Antibody recognition of the cation efflux protein CusF

CusF is a small periplasmic protein of Enterobacterales that takes part in copper and silver efflux.

Target sequence: MKKALQVAMFSLFTVIGFNAQANEHHHETMSEAQPQVISATGVVKGVDLESKKITIHHDPIAAVNWPEMTMRFTITPQTKMSEIKTGDKVAFNFVQQGNLSLLQDIKVSQ

Starting antibody Fv: VH: EVQLVESGGGLVQPGGSLRLSCAASGFTIGNYGIHWVRQAPGKGLEWVAAIYTSSGNTYYADSVKGRFTISADTSKNTAYLQMNSLRAEDTAVYYCSREAYDSDDEVWGQGTLVTVSS VL: DIQMTQSPSSLSASVGDRVTITCRASQDSDGLLAWYQQKPGKAPKLLIYSDKTRASGVPSRFSGSRSGTDFTLTISSLQPEDFATYYCQQHQGGAWTFGQGTKVEIK

In silico complex, binder last:
């Protein structure tokens, strides 16, 4: 079940392959799927800018069949974030890459 | 005063069924994740199932999927584990636990023994 | 799925020794790690949560750390009451995953 919740399609990559091409020299087809952006809410439990992680007790996230729980979310160079501190109620968006949840943006919501 | 008490364990034949209860007192289960964890004699801890009572979401270990069903009755403040098609390898002490959501407020029961034997 | 490989499976040590127990996750993940102590005939007791935070009442000789996919529980000076089996545990969505356990025996 948990692997099936990563099914999301967005076009960040151009798939350059015609069905008439029988060549197997293209390795980029393995990364053709654009991950689904997932929206969530929660309360910040910690910010660790050195390890680039924000710990959030998030509300249930139906898109990935996650219950309310506390987990880490990863800050990337592309993450759009406001000032965030422990205790803040936040709204955020992320994508999954393997077993990591990469923040797209995060902001105080209340 | 916060407690979880398991009951319903016993001796059962292979292929049989049992229903375990996890009765809570001192708190309301409707706001918590409730987990079942088992331990075979002389073996380590094995997670079995969880229910998050606010959402109703349930989760199962691969070893029990299709055979076990976790549920909760908030009016009785009790979680349940319905165990069907029991096998000898299901023999264990079964614990229930309240998830602590990144704190030390975790609660465990004392366990109930399930023995699956001819 | 993430597997937690715990080592060693058992060890013998003397009172006062430094004891180190390791869990390795098979893949990097966003899960938080907990450490439990279990004495014979008892339910597990939470020692460490969120990788390195001690639960209330846990002596300061217990510490947890994380380096990448490697998690370590350290007992800086083993005491007689520390004879027990220790487990690591990580979340995977709504599921839990336990390491196989490490039995610590006092010489």
């Amino acid at each position: 079940m948990k692997k099936a919740l990563q099914v999301a399609m967005f076009s960040l990559f151009t798939v350059i392959g015609f069905n008439a091409q029988a060549n197997e020299h293209h390795h980029e087809t393995m990364s053709e799927a654009q991950p689904q952006v997932i929206s969530a809410t929660g309360v910040v439990k910690g910010v660790d800018l050195e390890s680039k992680k924000i710990t959030i007790h998030h509300d249930p996230i139906a898109a990935v069949n996650w219950p309310e729980m506390t987990m880490r979310f990863t800050i990337t160079p592309q993450t759009k974030m406001s000032e965030i501190k422990t205790g803040d109620k936040v709204a955020f968006n992320f994508v999954q890459q393997g077993n990591l949840s990469l923040l797209q943006d995060i902001k105080v919501s209340q | 005063e916060v407690q979880l008490v398991e009951s319903g364990g016993g001796l059962v034949q292979p292929g049989g069924s049992l229903r375990l209860s996890c009765a809570a007192s001192g708190f309301t289960i409707g706001n918590y994740g409730i987990h079942w964890v088992r331990q075979a004699p002389g073996k380590g801890l094995e997670w079995v199932a969880a229910i998050y009572t606010s959402s109703g979401n349930t989760y199962y270990a691969d070893s029990v999927k299709g055979r076990f069903t976790i549920s909760a009755d908030t009016s009785k403040n009790t979680a349940y584990l319905q165990m069907n098609s029991l096998r000898a390898e299901d023999t264990a002490v079964y614990y229930c636990s309240r998830e602590a959501y990144d704190s030390d407020d975790e609660v465990w029961g004392q366990g109930t023994l399930v023995t699956v034997s001819s | 799925d993430i597997q937690m490989t715990q080592s060693p499976s058992s060890l013998s040590a003397s009172v006062g020794d430094r004891v180190t127990i390791t869990c390795r996750a098979s893949q990097d993940s966003d899960g938080l790690l907990a450490w439990y102590q279990q004495k014979p005939g008892k339910a597990p007791k939470l020692l460490i949560y969120s990788d390195k935070t001690r639960a209330s009442g846990v002596p300061s000789r217990f510490s947890g750390s994380r380096s990448g996919t490697d998690f370590t529980l350290t007992i800086s000076s083993l005491q007689p009451e520390d004879f027990a089996t220790y487990y690591c545990q990580q979340h995977q969505g709504g599921a839990w995953t336990f390491g196989q356990g490490t039995k610590v025996e006092i010489k």

The site spans CusF strand residues, including K53, T55, H57, M69 to R72, L100 and S101, and loop residues N65, P67, E68 and N99. Antibody residues are marked VH or VL and numbered sequentially along each chain; unmarked residues belong to CusF. All structures and binding effects here, however plausible, are computed and not measured. Each variant is made from the best design so far, called the parent sequence, and compared with it.

(1) VH Y101→E changes a CDR-H3 tyrosine that packs against H57, E68 and M69. The predicted affinity exceeds that of the parent sequence, and the mutation is carried forward. The antibody shifts: the glutamate keeps H57, VH Y59 gains packing on N65, VL H91 reaches M69, and VH D102 leaves T70. Since the new carboxylate lies near the like-charged E68, the gain may owe more to this repositioning than to its own contacts.

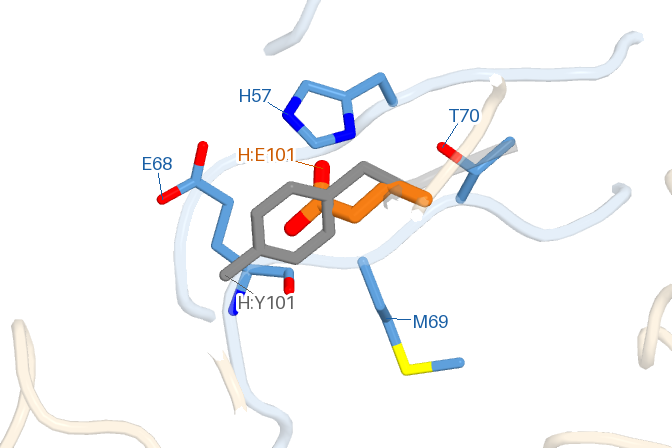
VH Y101→E beside H57, E68, M69 and T70, with the old side chain gray, the new one orange and CusF residues blue. Dashes in these pictures mark polar contacts in a single prediction; the text follows the consensus of the predictions, so the two can differ.

(2) VH N57→L and VL S29→T are made together. The CDR-H2 asparagine grazes N65, W66 and P67, while the CDR-L1 serine hydrogen-bonds through its backbone to R72. The variant is predicted to underperform the parent sequence by a wide margin. No reliable binding arrangement emerges, and the loss cannot be assigned to either mutation.

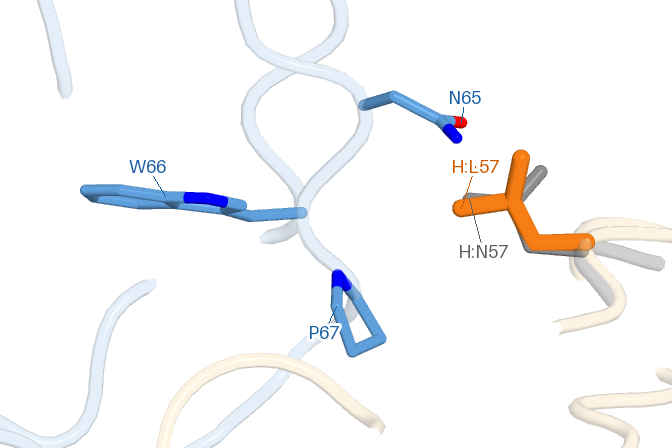
VH N57→L near N65, W66 and P67, overlaid on the parent's pose.

(3) VL G94→D adds an acidic side chain in CDR-L3, where glycine only brushes P67 and M69. In silico, affinity declines steeply relative to the parent sequence. The antibody finds no dependable placement. A carboxylate may be ill suited to these nonpolar neighbors, or the loop may need glycine's backbone freedom.

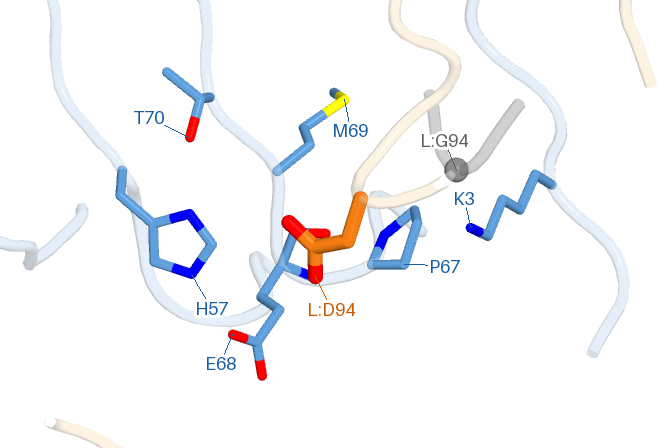
VL G94→D with H57, P67, E68, M69 and T70.

(4) VL H91→Y enlarges a CDR-L3 ring that rests on M69. Engagement with CusF likely remains steady, and the parent sequence stays. In a shifted pose, tyrosine still covers M69; VH E101 gains packing there and a hydrogen bond to the T70 backbone, while VH Y59 loses packing on N65. Either ring apparently suits the methionine.

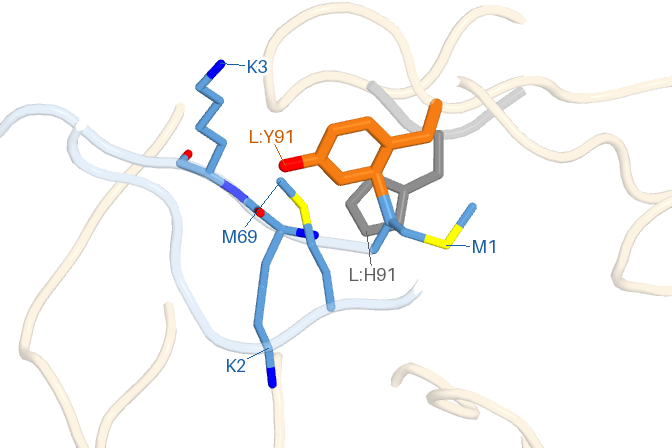
VL H91→Y near M69 and CusF residues M1 to K3, with the parent overlaid on the new pose.

(5) VL D30→V replaces a CDR-L1 aspartate that packs on M71, R72 and L100, pairs backbone to backbone with R72 and N99, and hydrogen-bonds to S101, including its backbone. With valine in place, binding is predicted to be reduced. The model yields no trustworthy pose. Valine cannot accept side-chain hydrogen bonds, which probably matters in this polar network.

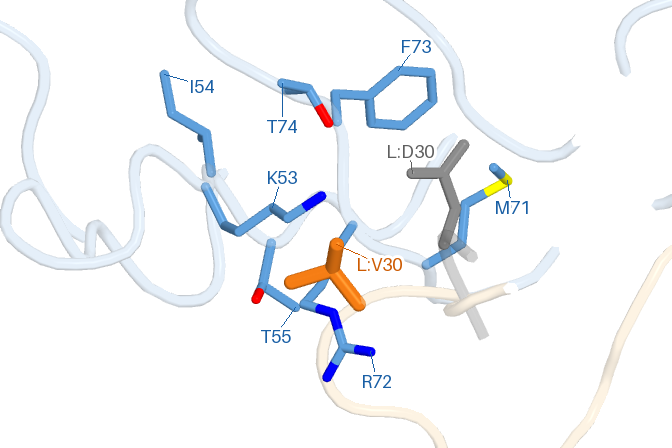
VL D30→V near K53, T55 and M71 to T74, overlaid on the parent's pose.

(6) VL D30→Y and VL G94→M alter both the aspartate bonded to S101 and the glycine bordering P67 and M69. The modelled complex appears far less stable than the parent's. Its geometry is uncertain. Both positions have already proved sensitive, so either mutation could be responsible.

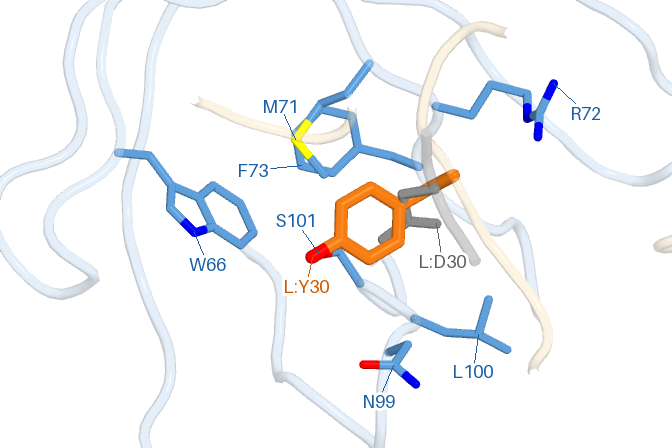
VL D30→Y near M71, R72 and N99 to S101, overlaid on the parent's pose.

(7) VL D30→W puts the largest side chain where aspartate sits among M71, R72, L100 and S101. The computed affinity trails far behind that of the parent sequence. No convincing complex forms in the model. The indole lacks the carboxylate and probably crowds the backbone pairing as well.

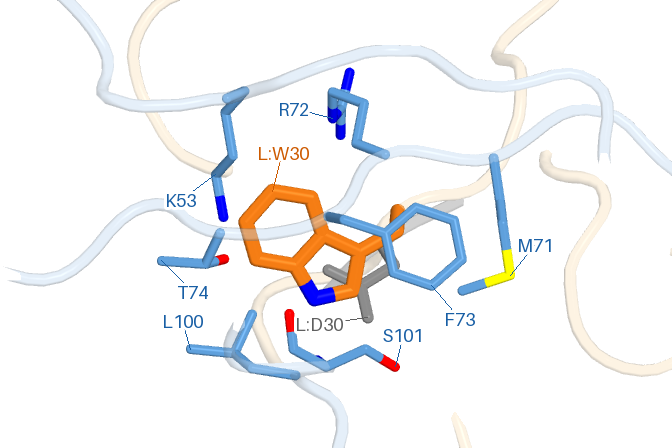
VL D30→W among K53, M71, R72, L100 and S101, overlaid on the parent's pose.

(8) VL D30→I and VL G94→L introduce aliphatic side chains at the contact with R72 and S101 and at the light touch on P67 and M69. The pair is predicted to underperform the parent sequence badly. The antibody's position is unresolved, and this variant alone cannot separate the two effects.

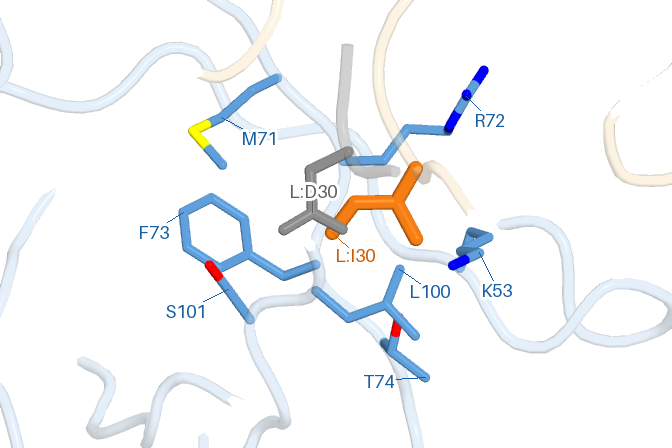
VL D30→I near K53, M71, R72 and S101, overlaid on the parent's pose.

(9) VL D30→I is now made alone, at the aspartate that bridges R72 and N99 to S101. In silico, affinity falls far below that of the parent sequence. Again no pose is credible. This mutation suffices for a loss like the preceding one, suggesting that hydrophobic packing cannot replace the aspartate's polar bonds.

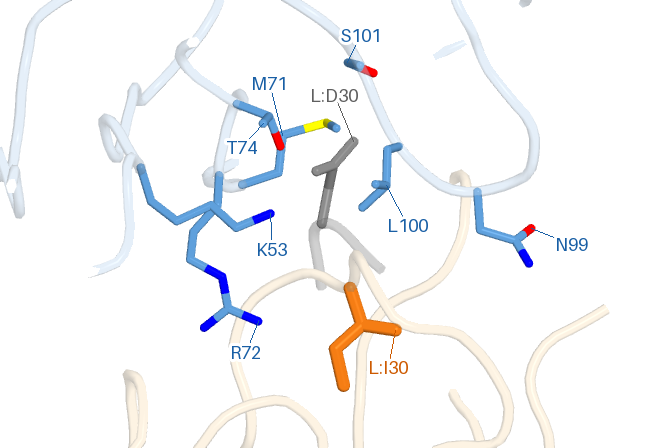
VL D30→I near M71, R72 and N99 to S101, overlaid on the parent's pose.

(10) VL D30→Y and VL G31→E change the same aspartate and the adjacent glycine, whose backbone hydrogen-bonds to R72. Engagement with CusF likely fades sharply. The variant has no well-defined placement. An acid one position along evidently does not make up for the aspartate, though the glutamate's own effect is unknown.

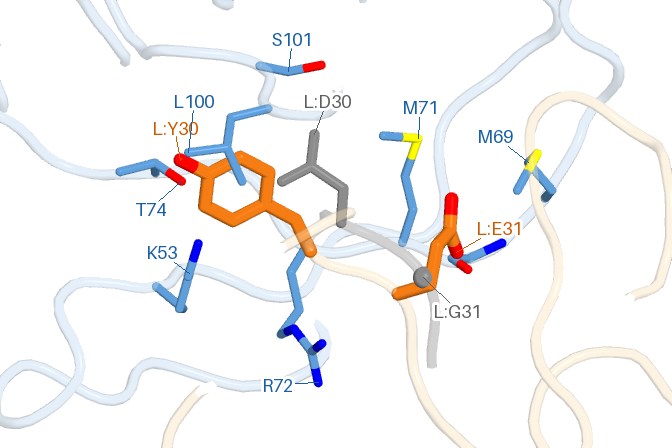
VL D30→Y and VL G31→E near K53, M69 to R72, L100 and S101, overlaid on the parent's pose.

(11) VL S29→G removes the side chain of a residue whose backbone bonds to R72. With this mutation, predicted binding is greatly enhanced, and the variant becomes the parent sequence. The backbone bond survives a shift in pose. VL D28 gains a salt bridge to R72, while VL D51 loses its own and VL D30 stops packing on that arginine. Glycine may let the loop settle differently, but these exchanges do not clearly explain so large a gain.

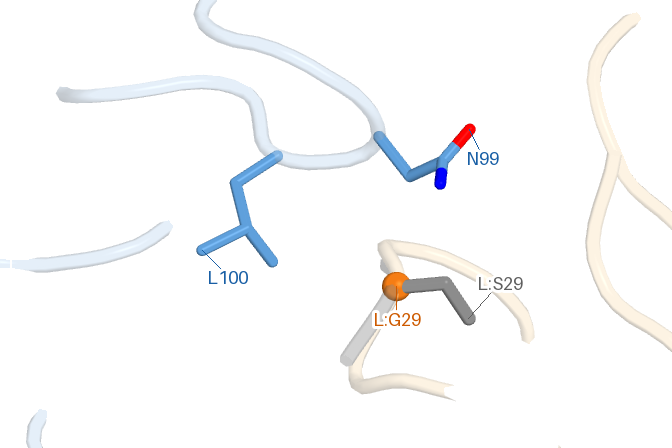
VL S29→G beside N99 and L100.

(12) VH D102→W replaces a CDR-H3 aspartate that now forms a salt bridge with K45. The modelled complex appears as stable as the parent's, and the mutation is not kept. Tryptophan packs on H57 and hydrogen-bonds to it, and VH N57 engages N65. However, the salt bridge goes, as do the contacts of VH E101 with H57 and VL H91 with M69. Gains and losses seem to cancel.

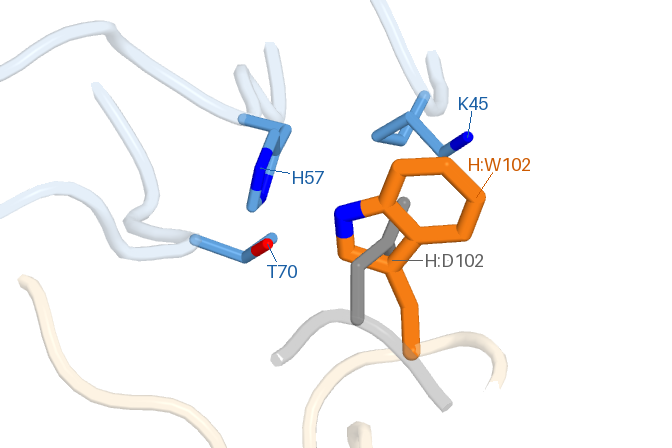
VH D102→W with K45, H57 and T70.

(13) VL D30→I is tried in the parent sequence carrying VL G29, where the aspartate still bonds to R72, N99 and S101 and packs on M71 and L100. The predicted affinity trails the parent's by a wide margin. The antibody moves and isoleucine merely grazes R72. The VL G29 hydrogen bond and the salt bridges of VL D28 and VH D102 also vanish, suggesting that the aspartate anchors the wider interface.

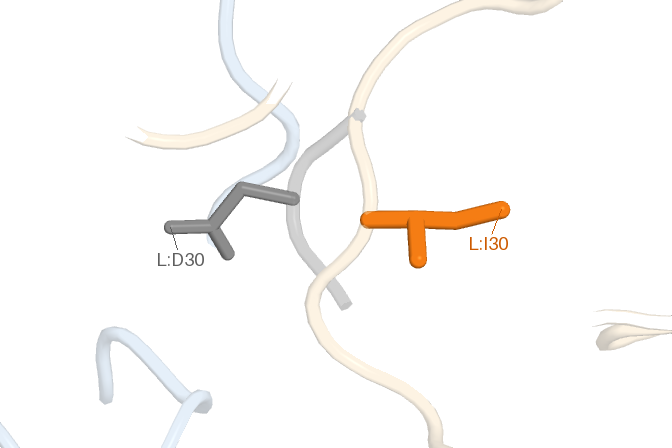
VL D30→I, with the parent overlaid on the new pose and no CusF residue near enough to draw.

(14) VL G29→S and VL G31→Y restore the serine at the backbone bond to R72 and add a ring where glycine now scarcely meets R72. The variant is predicted to outperform the parent sequence greatly, and both mutations are carried forward. Serine keeps the bond and packs on N99; tyrosine packs on M71 and N99. VH S54 bonds to E68, and salt bridges join VH E101 to K45 and VL D30 to K53, while VL D28 loses its salt bridges. Only the tyrosine distinguishes this sequence from variant 1, so it probably supplies the gain, perhaps by covering the nonpolar M71.

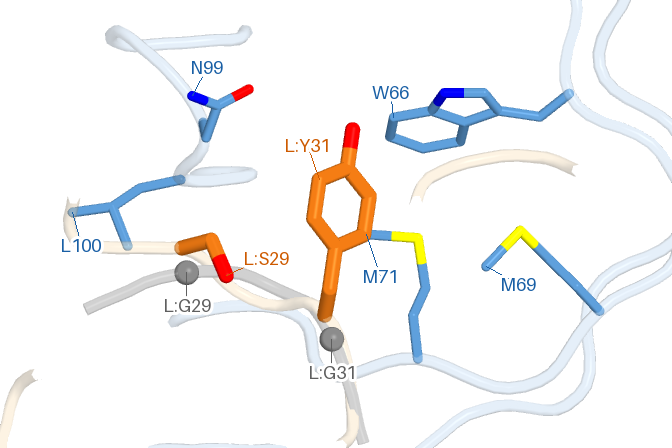
VL G29→S and VL G31→Y near W66, M69, M71, N99 and L100.

(15) VH S55→M lengthens a CDR-H2 side chain that lies against P60. In silico, affinity is on par with the parent sequence, which is retained. Methionine touches the same proline and gains no other partner, so its extra length seems to add little.

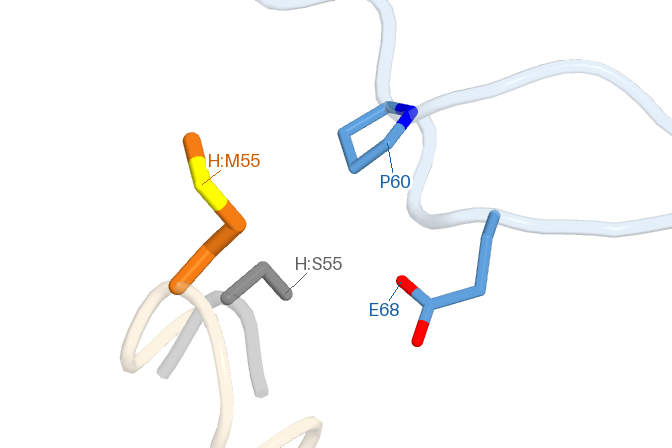
VH S55→M beside P60 and E68.

(16) VL G93→Y places a ring in CDR-L3, where glycine skims N65, W66, P67 and M69. Engagement with CusF likely fades, and the mutation is dropped. Tyrosine packs on W66, but VH Y59 loses its packing on N65. The added bulk may disturb the fit to this loop more than the aromatic contact repays.

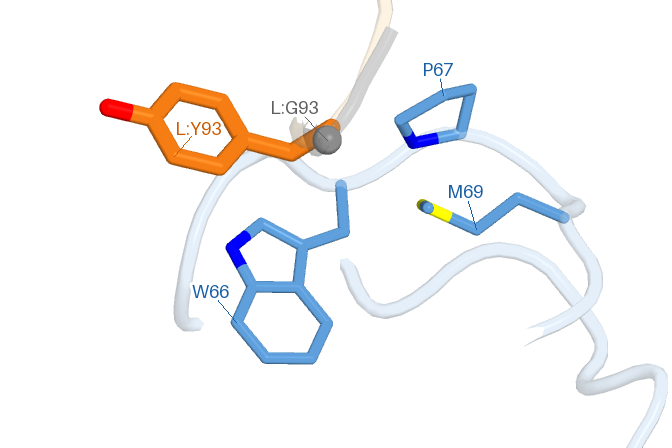
VL G93→Y with W66, P67 and M69.

(17) VH N57→L and VH Y59→I are combined. The asparagine lightly touches W66 and P67; the tyrosine packs on N65 and P67 and bonds to the N65 backbone. Binding is predicted to be maintained, and the parent sequence stands. Leucine now packs on N65 and P67, while isoleucine makes no lasting contact, so one position may compensate for the other. This tolerance of leucine casts suspicion on VL S29→T in variant 2, although the backgrounds differ.

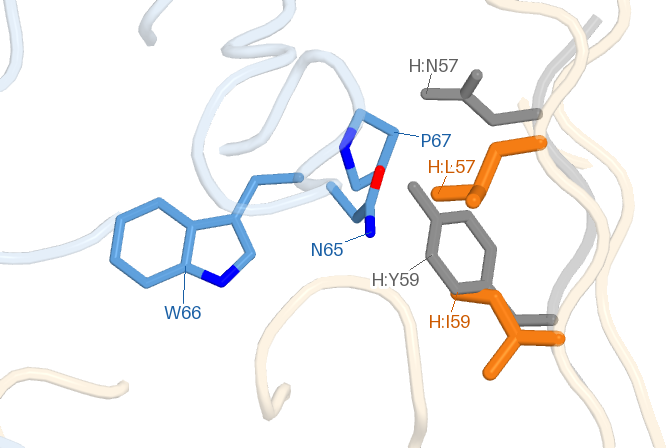
VH N57→L and VH Y59→I beside N65, W66 and P67.

(18) VH Y59→E and VL S29→W change the tyrosine on N65 and P67 and the serine that contacts R72 and N99. The modelled complex appears much less stable than the parent's, and neither mutation is kept. Glutamate hardly reaches N65; tryptophan keeps the backbone bond to R72 but not the packing on N99. New hydrogen bonds to N65 and T70 accompany the loss of three contacts: VH S54 with E68, VH E101 with K45, and VL Y31 with N99. Lost packing on P67 and crowding in CDR-L1 could both contribute.

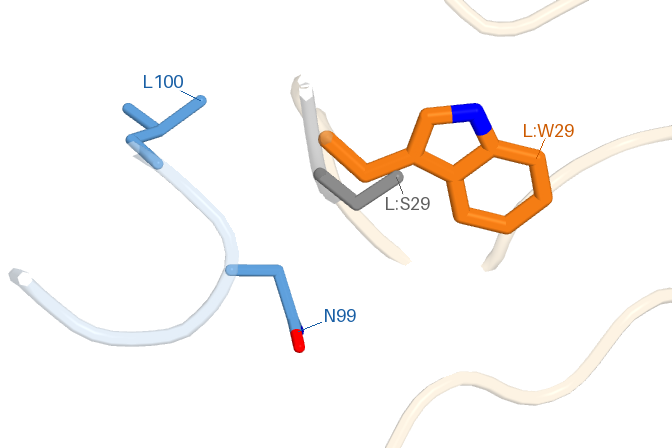
VL S29→W beside N99 and L100.

The best design is variant 14, predicted to bind far better than the starting antibody. Its net mutations are VH Y101→E and VL G31→Y.

Final sequence: VH: EVQLVESGGGLVQPGGSLRLSCAASGFTIGNYGIHWVRQAPGKGLEWVAAIYTSSGNTYYADSVKGRFTISADTSKNTAYLQMNSLRAEDTAVYYCSREAEDSDDEVWGQGTLVTVSS VL: DIQMTQSPSSLSASVGDRVTITCRASQDSDYLLAWYQQKPGKAPKLLIYSDKTRASGVPSRFSGSRSGTDFTLTISSLQPEDFATYYCQQHQGGAWTFGQGTKVEIK

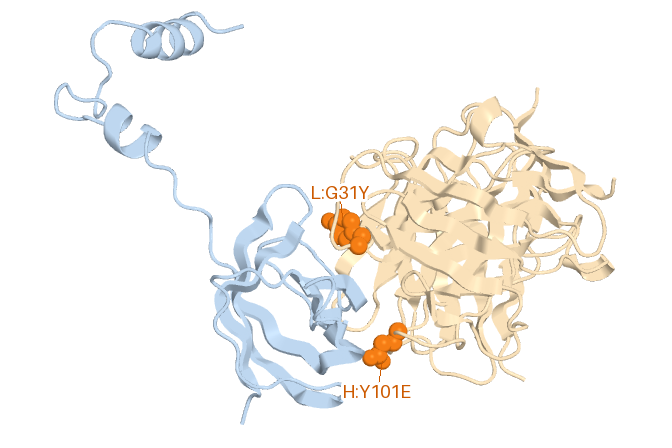
The final complex, with CusF pale blue, the antibody pale orange and side chains that differ from the start as orange spheres.

The predictions favor an interface anchored by CDR-L1. VL D30 is central: in the final model it forms salt bridges with K53 and R72, pairs with the R72 and N99 backbones, and hydrogen-bonds to T74 and S101. Beside it, they favor a small residue at VL 29 and tyrosine at VL 31 over M71 and N99, with VL L32 packing on T70 to R72. Histidine or tyrosine at VL 91 serves M69.

On the VH side, the models favor glutamate at 101, near K45 and H57, and packing on N65 and P67, supplied by VH Y59 or apparently by VH L57. VH 55 accepts methionine and VH 102 tryptophan, without predicted benefit. The changes to avoid are aliphatic or aromatic replacements of VL D30, aspartate at VL 94 and tyrosine at VL 93. Side chains larger than serine at VL 29 are also suspect, though they are tested only alongside other mutations.